# Mutational analysis of a minibinder against a Sphingomonas ester cyclase

The starting design was a 63-residue minibinder modelled against an ester cyclase from an unclassified Sphingomonas, with two strands, a loop and a helix resting mainly on the target's strands. All structures and changes in binding were computed, and none was checked by experiment.

Target sequence: MYERLFNQADASVLEKYVSEDFVYRNPMQDTRGRQQIIDLVAAQREAFTDFRQNVDEVVIDKEAPSMAVSWTVTGTHDKPFFGFPPSGKPIRFSGITLFLWKDGQAVAAWGFSNMHEILGGG

Starting design: SERLYLRLRRSDGRVLTGEIDPEYKERWKRLIAEFLRASGGKEAIILNERDGRIRRVRVRPAR

Structure prediction before any mutation:
């Protein structure tokens, strides 16, 4: 899912792996639906040259059908991204996304990262 | 400056670690507490590193 969605911009995987009622939670705002994911992928590809999001580790908890994914983003920050001014430099930030699953689809996710520290000039 | 790391232990004993922005510390605690409640998890650890010293903060499920 990650490779096709984020690195190849293949939104067709959303119907298979993501619920249409999907909710993404992070400290800035909650967003809903599959379109938010499409919009995120587009914004990432607009703001970063050579954008890649690589999966570092996946840990599955069978009892509470949940999954934790650690990932690393690389690219060059050439245009504004969610209010962060571009540095024009190569960047690397990382995080963890926690997913809940139902009937083979993600119904919720929580995103955790150091993106603000990295993009905000720290 | 302050650096935060989320450490999440899964039911099989594996631990996932990731760095998170210190600016949102209280919001991160709330988010992980909600995830723990929704997933049936028991706790997560946030490691707070400042000036070479590390403190552990336990996050429990939201109720």
């Amino acid at each position: 899912m990650y490779e096709r969605l984020f690195n190849q911009a293949d939104a067709s995987v959303l119907e298979k792996y993501v619920s249409e009622d999907f909710v993404y939670r992070n400290p800035m705002q909650d967003t809903r639906g599959r379109q938010q994911i499409i919009d995120l992928v587009a914004a990432q590809r607009e703001a970063f040259t050579d954008f890649r999001q690589n999966v570092d580790e996946v840990v599955i908890d069978k009892e509470a059908p949940s999954m934790a994914v650690s990932w690393t983003v690389t690219g060059t920050h050439d245009k504004p991204f969610f209010g962060f001014p571009p540095s024009g430099k190569p960047i690397r930030f990382s995080g963890i996304t926690l997913f809940l699953w139902k009937d083979g689809q993600a119904v919720a996710a929580w995103g955790f990262s150091n993106m603000h520290e990295i993009l905000g000039g720290g | 400056s302050e650096r935060l790391y989320l450490r999440l232990r899964r039911s099989d004993g594996r631990v996932l670690t990731g760095e998170i922005d210190p600016e949102y510390k209280e919001r991160w605690k709330r988010l992980i507490a909600e995830f723990l409640r929704a997933s049936g998890g028991k706790e997560a650890i946030i490691l707070n590193e400042r000036d070479g010293r590390i403190r552990r903060v336990r996050v429990r499920p939201a109720r």

Binder residues Leu6, Ile20, Trp28, Leu31 and Ile32 gathered around target Phe112, while Leu8 and Phe35 covered target Leu98. Binder Arg10 and Arg14 formed salt bridges with target Asp61 and Glu57, respectively. Each trial was built on, and compared with, the best design so far, called the reference.

## Trial 1: D21H, E34T and S39G

Binder loop residue Asp21 hydrogen-bonded to the backbone of target Ser113, His116 and Glu117. In the binder helix, Glu34 grazed target Trp110, and Ser39 lay lightly against target Ala64, Ser66 and Leu100. The variant scored about level with the reference and was not kept.

The binder sat differently, with His21 brushing target Arg25 and Trp110, Thr34 against target Val59, and Gly39 without a stable partner. The tie therefore did not show that histidine could take over the aspartate's role.

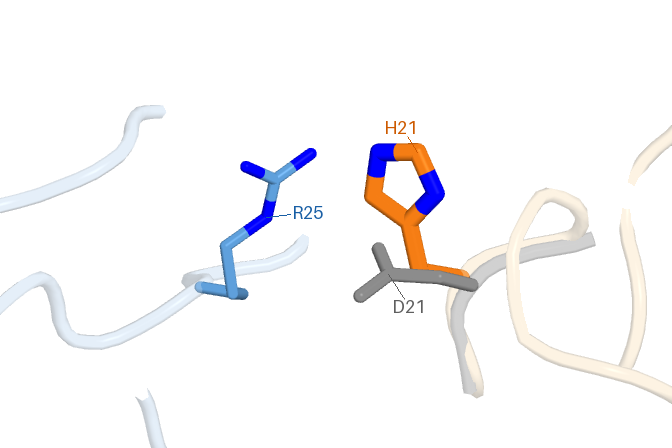
D21H near target Arg25, with the old binder superimposed on the new pose (old side chain gray, new side chain orange, target blue). Throughout, dashed lines are the polar contacts of just the one model drawn; the discussion ignores those that don't recur across predictions.

## Trial 2: L16K and E19Q

On the binder's second strand, Leu16 lay against target Glu57, Ala68, Ser70 and Ile96, and Glu19 against target Asn114. Replacing both gave a predicted loss, and the binder could not be placed reliably. Lysine might have paired with target Glu57, but putting a charge on a partly nonpolar patch probably cost more. The share due to E19Q was unresolved.

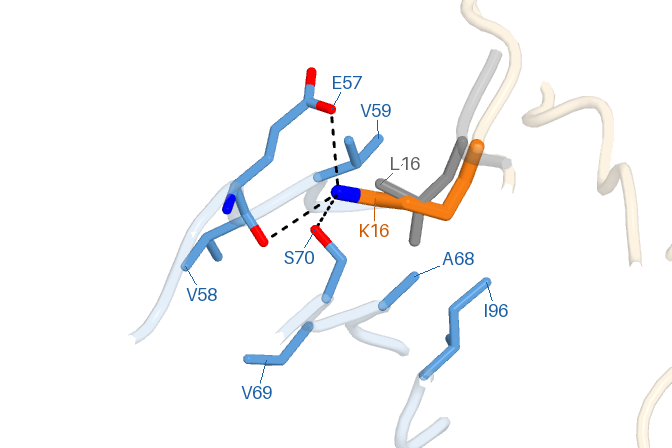
L16K among target Glu57, Val59, Ala68, Ser70 and Ile96.

## Trial 3: I32F and E34V

Both mutations fell in the binder helix, where Ile32 contacted target Phe112 and Glu34 skimmed target Trp110. The pair was computed to be unfavorable, with no dependable binding geometry. A phenyl ring may have crowded the cluster around target Phe112, and valine is a poorer helix former than glutamate.

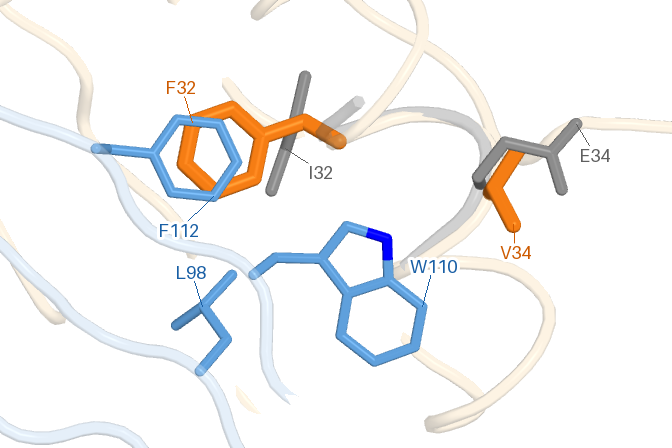
I32F and E34V overlaid on the reference pose, with target Leu98, Trp110 and Phe112.

## Trial 4: P22Y, E23L and F35L

In the binder loop, Pro22 just reached target Glu117 and Glu23 hydrogen-bonded to target His116. Helix residue Phe35 rested on target Ser66, Leu98 and Trp110. This variant came out behind in the prediction, and its position was uncertain. Leucine could supply neither the glutamate's side-chain hydrogen bonding nor the ring's broad surface, and removing proline may have loosened the loop.

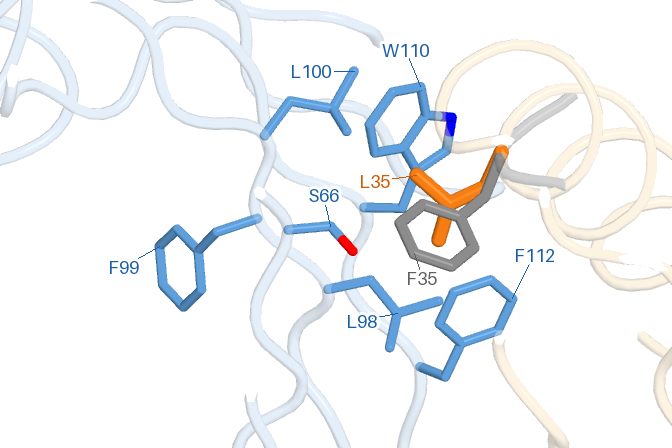
F35L overlaid on the reference pose, with target Ser66, Leu98, Trp110 and Phe112.

## Trial 5: L6E and L16M

Leu6, on the binder's first strand, touched target Phe112, while binder Leu16 covered the patch around target Ala68. The double mutant scored below the reference and yielded no trustworthy complex. A carboxylate in a hydrophobic cluster seemed a likelier cause than the conservative methionine, although the two were not separated.

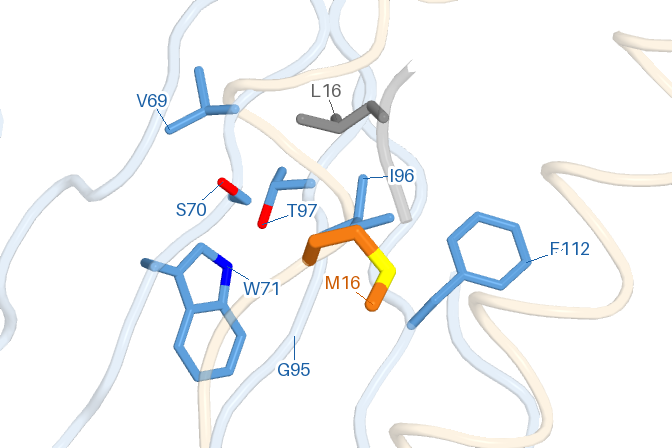
L16M overlaid on the reference pose, with target Ser70, Ile96 and Phe112.

## Trial 6: E19T, W28K and S39Y

Binder Glu19 contacted target Asn114, helix residue Trp28 lay against target Pro27, Gly111 and Phe112, and binder Ser39 sat near target Ala64. The result was a predicted loss, without a well-defined pose. Exchanging the indole for a charged chain plausibly removed central packing, and tyrosine may have been too large for position 39.

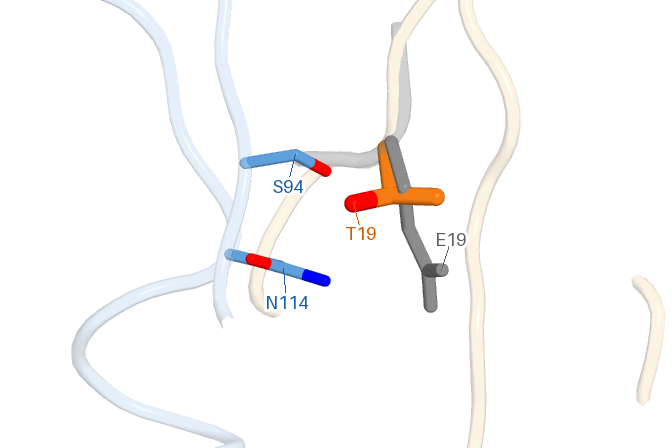
E19T overlaid on the reference pose, with target Ser94 and Asn114.

## Trial 7: L6W and D21R

These mutations enlarged binder Leu6, next to target Phe112, and reversed the charge of binder Asp21, which bonded to the target backbone close to the like-charged Glu117. They came out behind in the prediction, and no reliable placement emerged. Any relief of repulsion may have been outweighed by losing a carboxylate suited to backbone amides, or by crowding from the tryptophan.

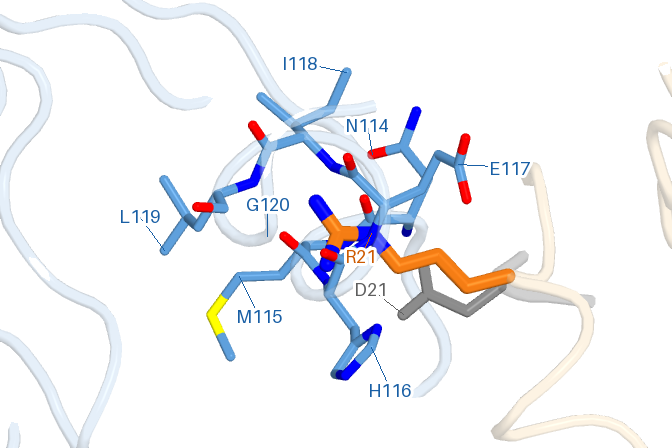
D21R overlaid on the reference pose, with target residues Asn114 to Gly120.

## Trial 8: L31F, F35W and A38Q

Along the binder helix, Leu31 contacted target Asn26, Pro27, Trp110 and Phe112, Phe35 covered target Leu98, and Ala38 grazed target Leu100 and Trp110. Enlarging all three left the prediction essentially unchanged, and the starting design remained the reference.

The helix had moved, however. Phe31 now met a target patch including Val59, Asp61 and Leu98, Trp35 met target Glu57, Val59, Ser70 and Ile96, and Gln38 brushed target Val58 and Val59. The larger side chains apparently suited a different arrangement.

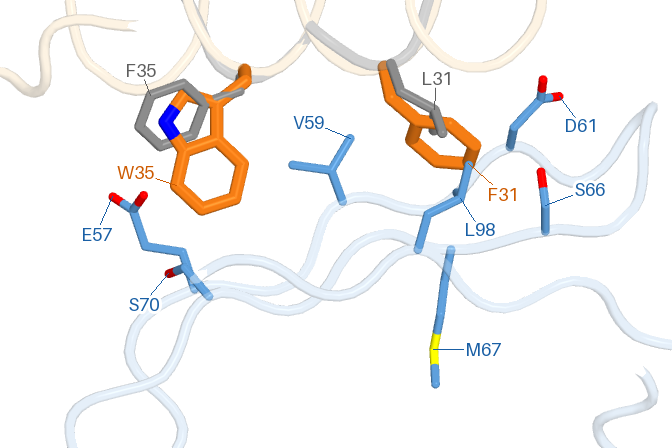
L31F and F35W near target Glu57, Val59, Asp61 and Leu98, with the old binder superimposed on the new pose.

## Trial 9: S39W and G40M

Ser39 ended the binder helix in light contact with target Ala64, Ser66 and Leu100, and the following loop residue, Gly40, had no consistent target partner. The mutations were computed to be unfavorable and left the pose unresolved. There may have been too little room for tryptophan, or the turn may have needed glycine's backbone freedom.

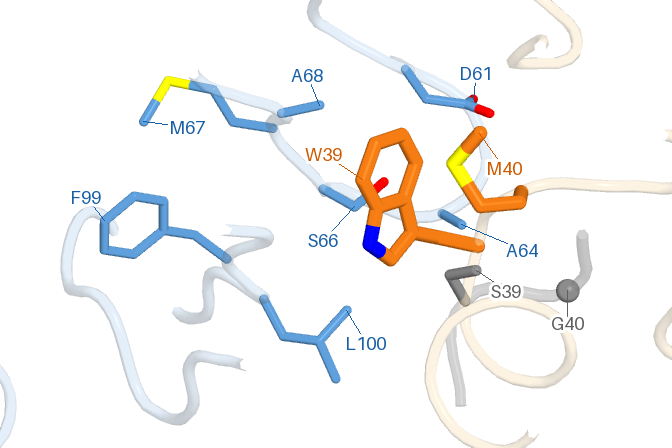
S39W and G40M overlaid on the reference pose, with target Ala64, Ser66 and Leu100.

## Trial 10: G18S, I32L and S39T

Gly18, on the binder's second strand, only just reached target Ile96. In the helix, Ile32 contacted target Phe112 and Ser39 skimmed the patch around target Ala64. The combination gave a predicted gain and became the reference.

Ser18 now lay against target Gly95 and Ile96, while Leu32 and Thr39 kept their predecessors' contacts and binder Leu16 lost target Ser70. Serine may have filled a small gap and steadied the strand, and leucine generally suits helices, but no single mutation could be credited.

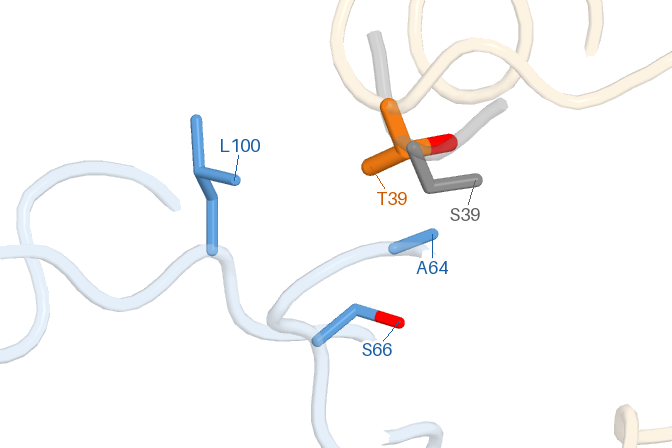
S39T beside target Ala64, Ser66 and Leu100.

## Trial 11: L8M, R10Q and Y24A

On the binder's first strand, Leu8 touched target Leu98, and Arg10 contacted target Val59, formed a salt bridge with Asp61 and hydrogen-bonded to Ser66. Binder loop residue Tyr24 covered target Pro27, Met28 and His116. The variant scored below the reference.

Met8 retained target Leu98, but Gln10 kept only target Val59 and Ala24 only target Pro27. Binder Ser11 also lost its hydrogen bond to target Asp61. The broken polar network and missing ring were the likeliest causes.

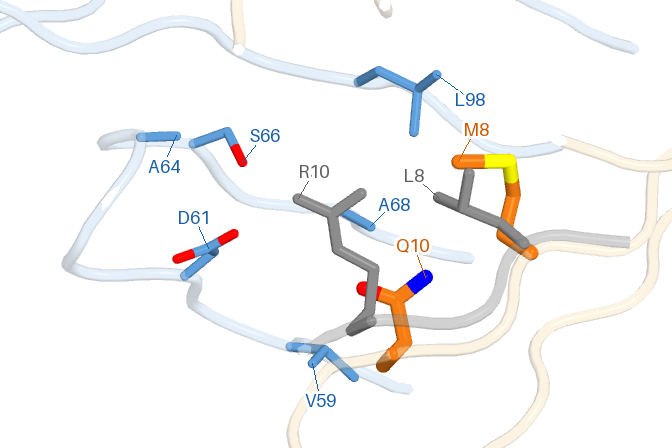
R10Q and L8M with target Val59, Asp61, Ser66 and Leu98.

## Trial 12: F35Y and V57E

Binder Phe35 sat on target Ser66, Leu98 and Trp110, whereas Val57, on the binder's fourth strand, made no lasting target contact. A predicted loss followed. In the altered pose, Tyr35 hydrogen-bonded to target Glu57 and contacted target Val59, Ala68, Ser70 and Ile96, while binder Glu57 stayed unengaged. The added hydroxyl may have fitted the original, largely nonpolar site poorly.

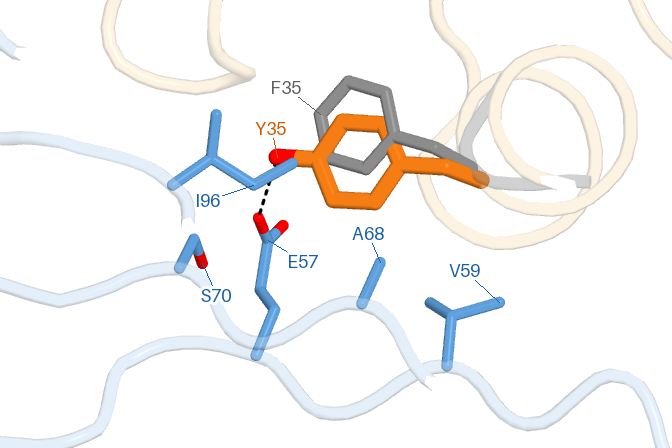
F35Y near target Glu57, Val59, Ala68, Ser70 and Ile96, with the old binder superimposed on the new pose.

## Trial 13: L6Q and E19R

In the reference, binder Leu6 contacted target Ile96 and Phe112, and binder Glu19 shared a backbone hydrogen bond with target Asn114, near target Glu117. The variant came out far behind in the prediction and could not be positioned with confidence. As with L6E, a polar group probably disrupted the hydrophobic cluster. Arginine's possible attraction to target Glu117 did not rescue the design, and its own effect was unknown.

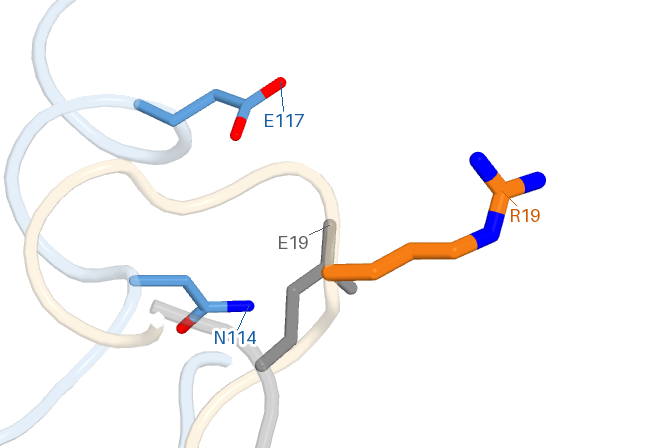
E19R overlaid on the reference pose, with target Asn114 and Glu117.

## Trial 14: T17A, S18P and E34Q

On the binder's second strand, Thr17 grazed target Ile96 and Ser18 lay on target Gly95 and Ile96, while helix residue Glu34 brushed target Trp110. The set was computed to be unfavorable.

The binder shifted, leaving Pro18 against target Ile96, Gln34 against target Trp110, and Ala17 without a steady partner. Binder Leu6 lost target Ile96, and binder Arg10 lost its salt bridge. Proline, which lacks a backbone amide hydrogen, may have distorted the strand.

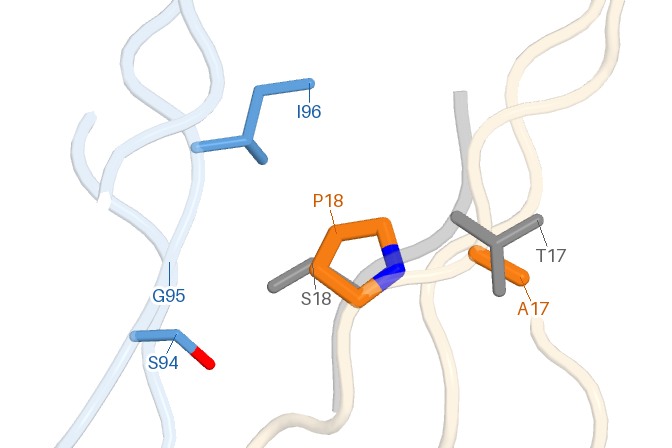
S18P and T17A with target Ser94, Gly95 and Ile96.

## Trial 15: W28Y and V57E

Binder helix residue Trp28 lay against target Pro27 and Phe112, and binder Val57 had no regular target contact. This variant scored far above the reference and replaced it, carrying both mutations forward.

Tyr28 preserved both contacts and added a hydrogen bond to the backbone of target Ser113. Binder Arg10 and Asp21 lost some packing, against target Asp61 and Glu117 respectively. Binder Glu57 remained unengaged and had also appeared in the unfavorable trial 12, so the tyrosine was the likelier source of the predicted gain, though it was never tested alone.

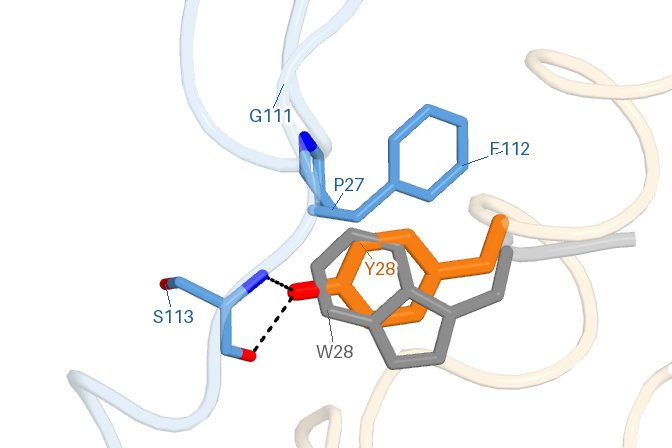
W28Y with target Pro27, Gly111, Phe112 and Ser113.

## Trial 16: L8A and I20V

Binder Leu8 contacted target Leu98, and loop residue Ile20 contacted target Phe112 and Ser113. Shortening both produced a large predicted loss. The binder adopted another pose, in which Ala8 had no stable contact and Val20 met target Trp110. The smaller side chains probably left the original hydrophobic interface underfilled.

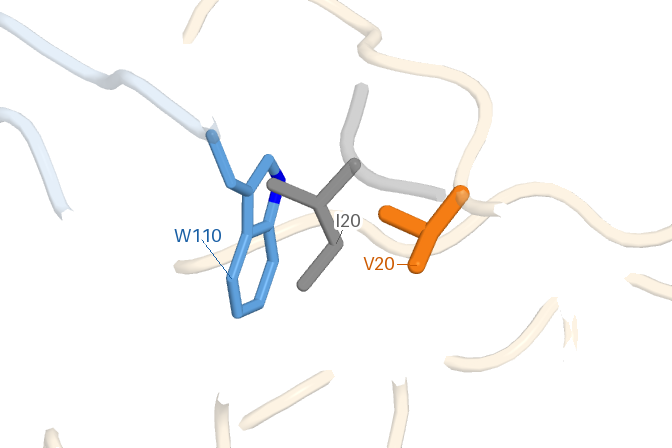
I20V near target Trp110, with the old binder superimposed on the new pose.

## Trial 17: F35M and T39S

In the binder helix, Phe35 covered target Ser66, Leu98 and Trp110, and Thr39 rested on target Ala64. The pair was computed to be strongly unfavorable.

Met35 reached target Leu98, Trp110 and Phe112, while Ser39 only grazed target Ala64 and Leu98. Binder Leu8, Glu23 and Leu31 lost their respective contacts with target Leu98, His116 and Pro27. A flexible chain may have braced the helix less well than the ring, with threonine's missing methyl possibly contributing.

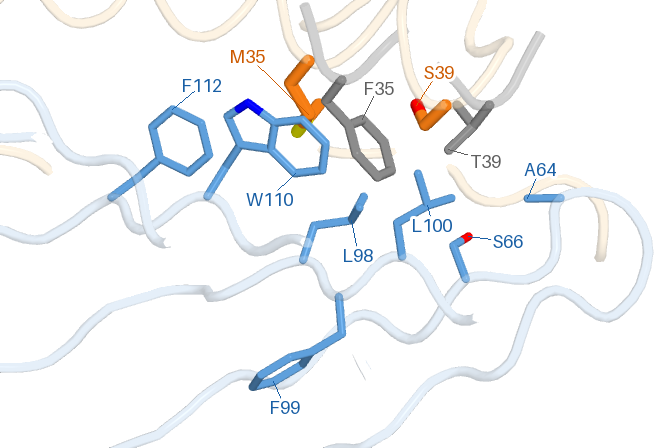
F35M and T39S with target Ala64, Ser66, Leu98, Trp110 and Phe112.

## The final design and what the target favored

The best design came from trial 15. It carried G18S, W28Y, I32L, S39T and V57E, scored far above the start, and had a confidently predicted interface.

Final design: SERLYLRLRRSDGRVLTSEIDPEYKERYKRLLAEFLRATGGKEAIILNERDGRIRRERVRPAR

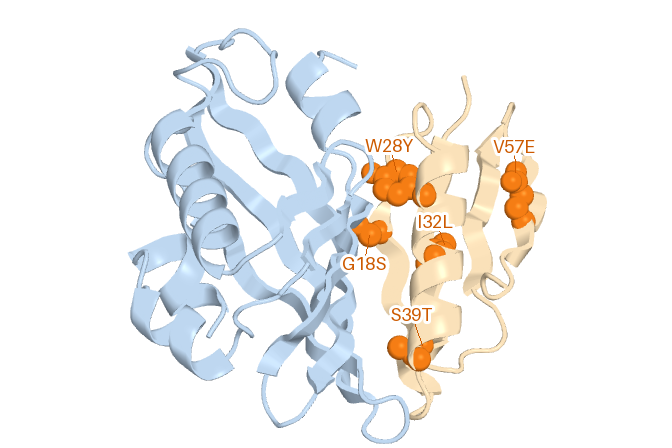
The final complex, with the target pale blue, the binder pale orange and side chains that differ from the start as orange spheres.

The predictions favored a closely fitted hydrophobic cluster over target Ile96, Leu98, Trp110 and Phe112, built from binder Leu6, Leu8, Ile20, Leu31, Leu32 and Phe35, with Leu16 nearby on target Ala68. Binder position 28 appeared best served by tyrosine, which combined aromatic packing with a hydrogen bond to the target backbone. Phenylalanine seemed to suit position 35, since every variant replacing it scored lower, changed pose, or both.

Around this cluster, the predictions favored keeping binder Arg10 opposite target Asp61, Asp21 on the backbone of target His116 and Glu117, and Tyr24 over target Pro27 and Met28, along with small side chains at Ser18 and Thr39. They argued against polar residues at binder position 6, lysine at 16 or 28, proline at 18, shorter side chains at 8 and 20, and bulky rings at 32 or 39. Because every trial combined mutations, each of these preferences remained an inference.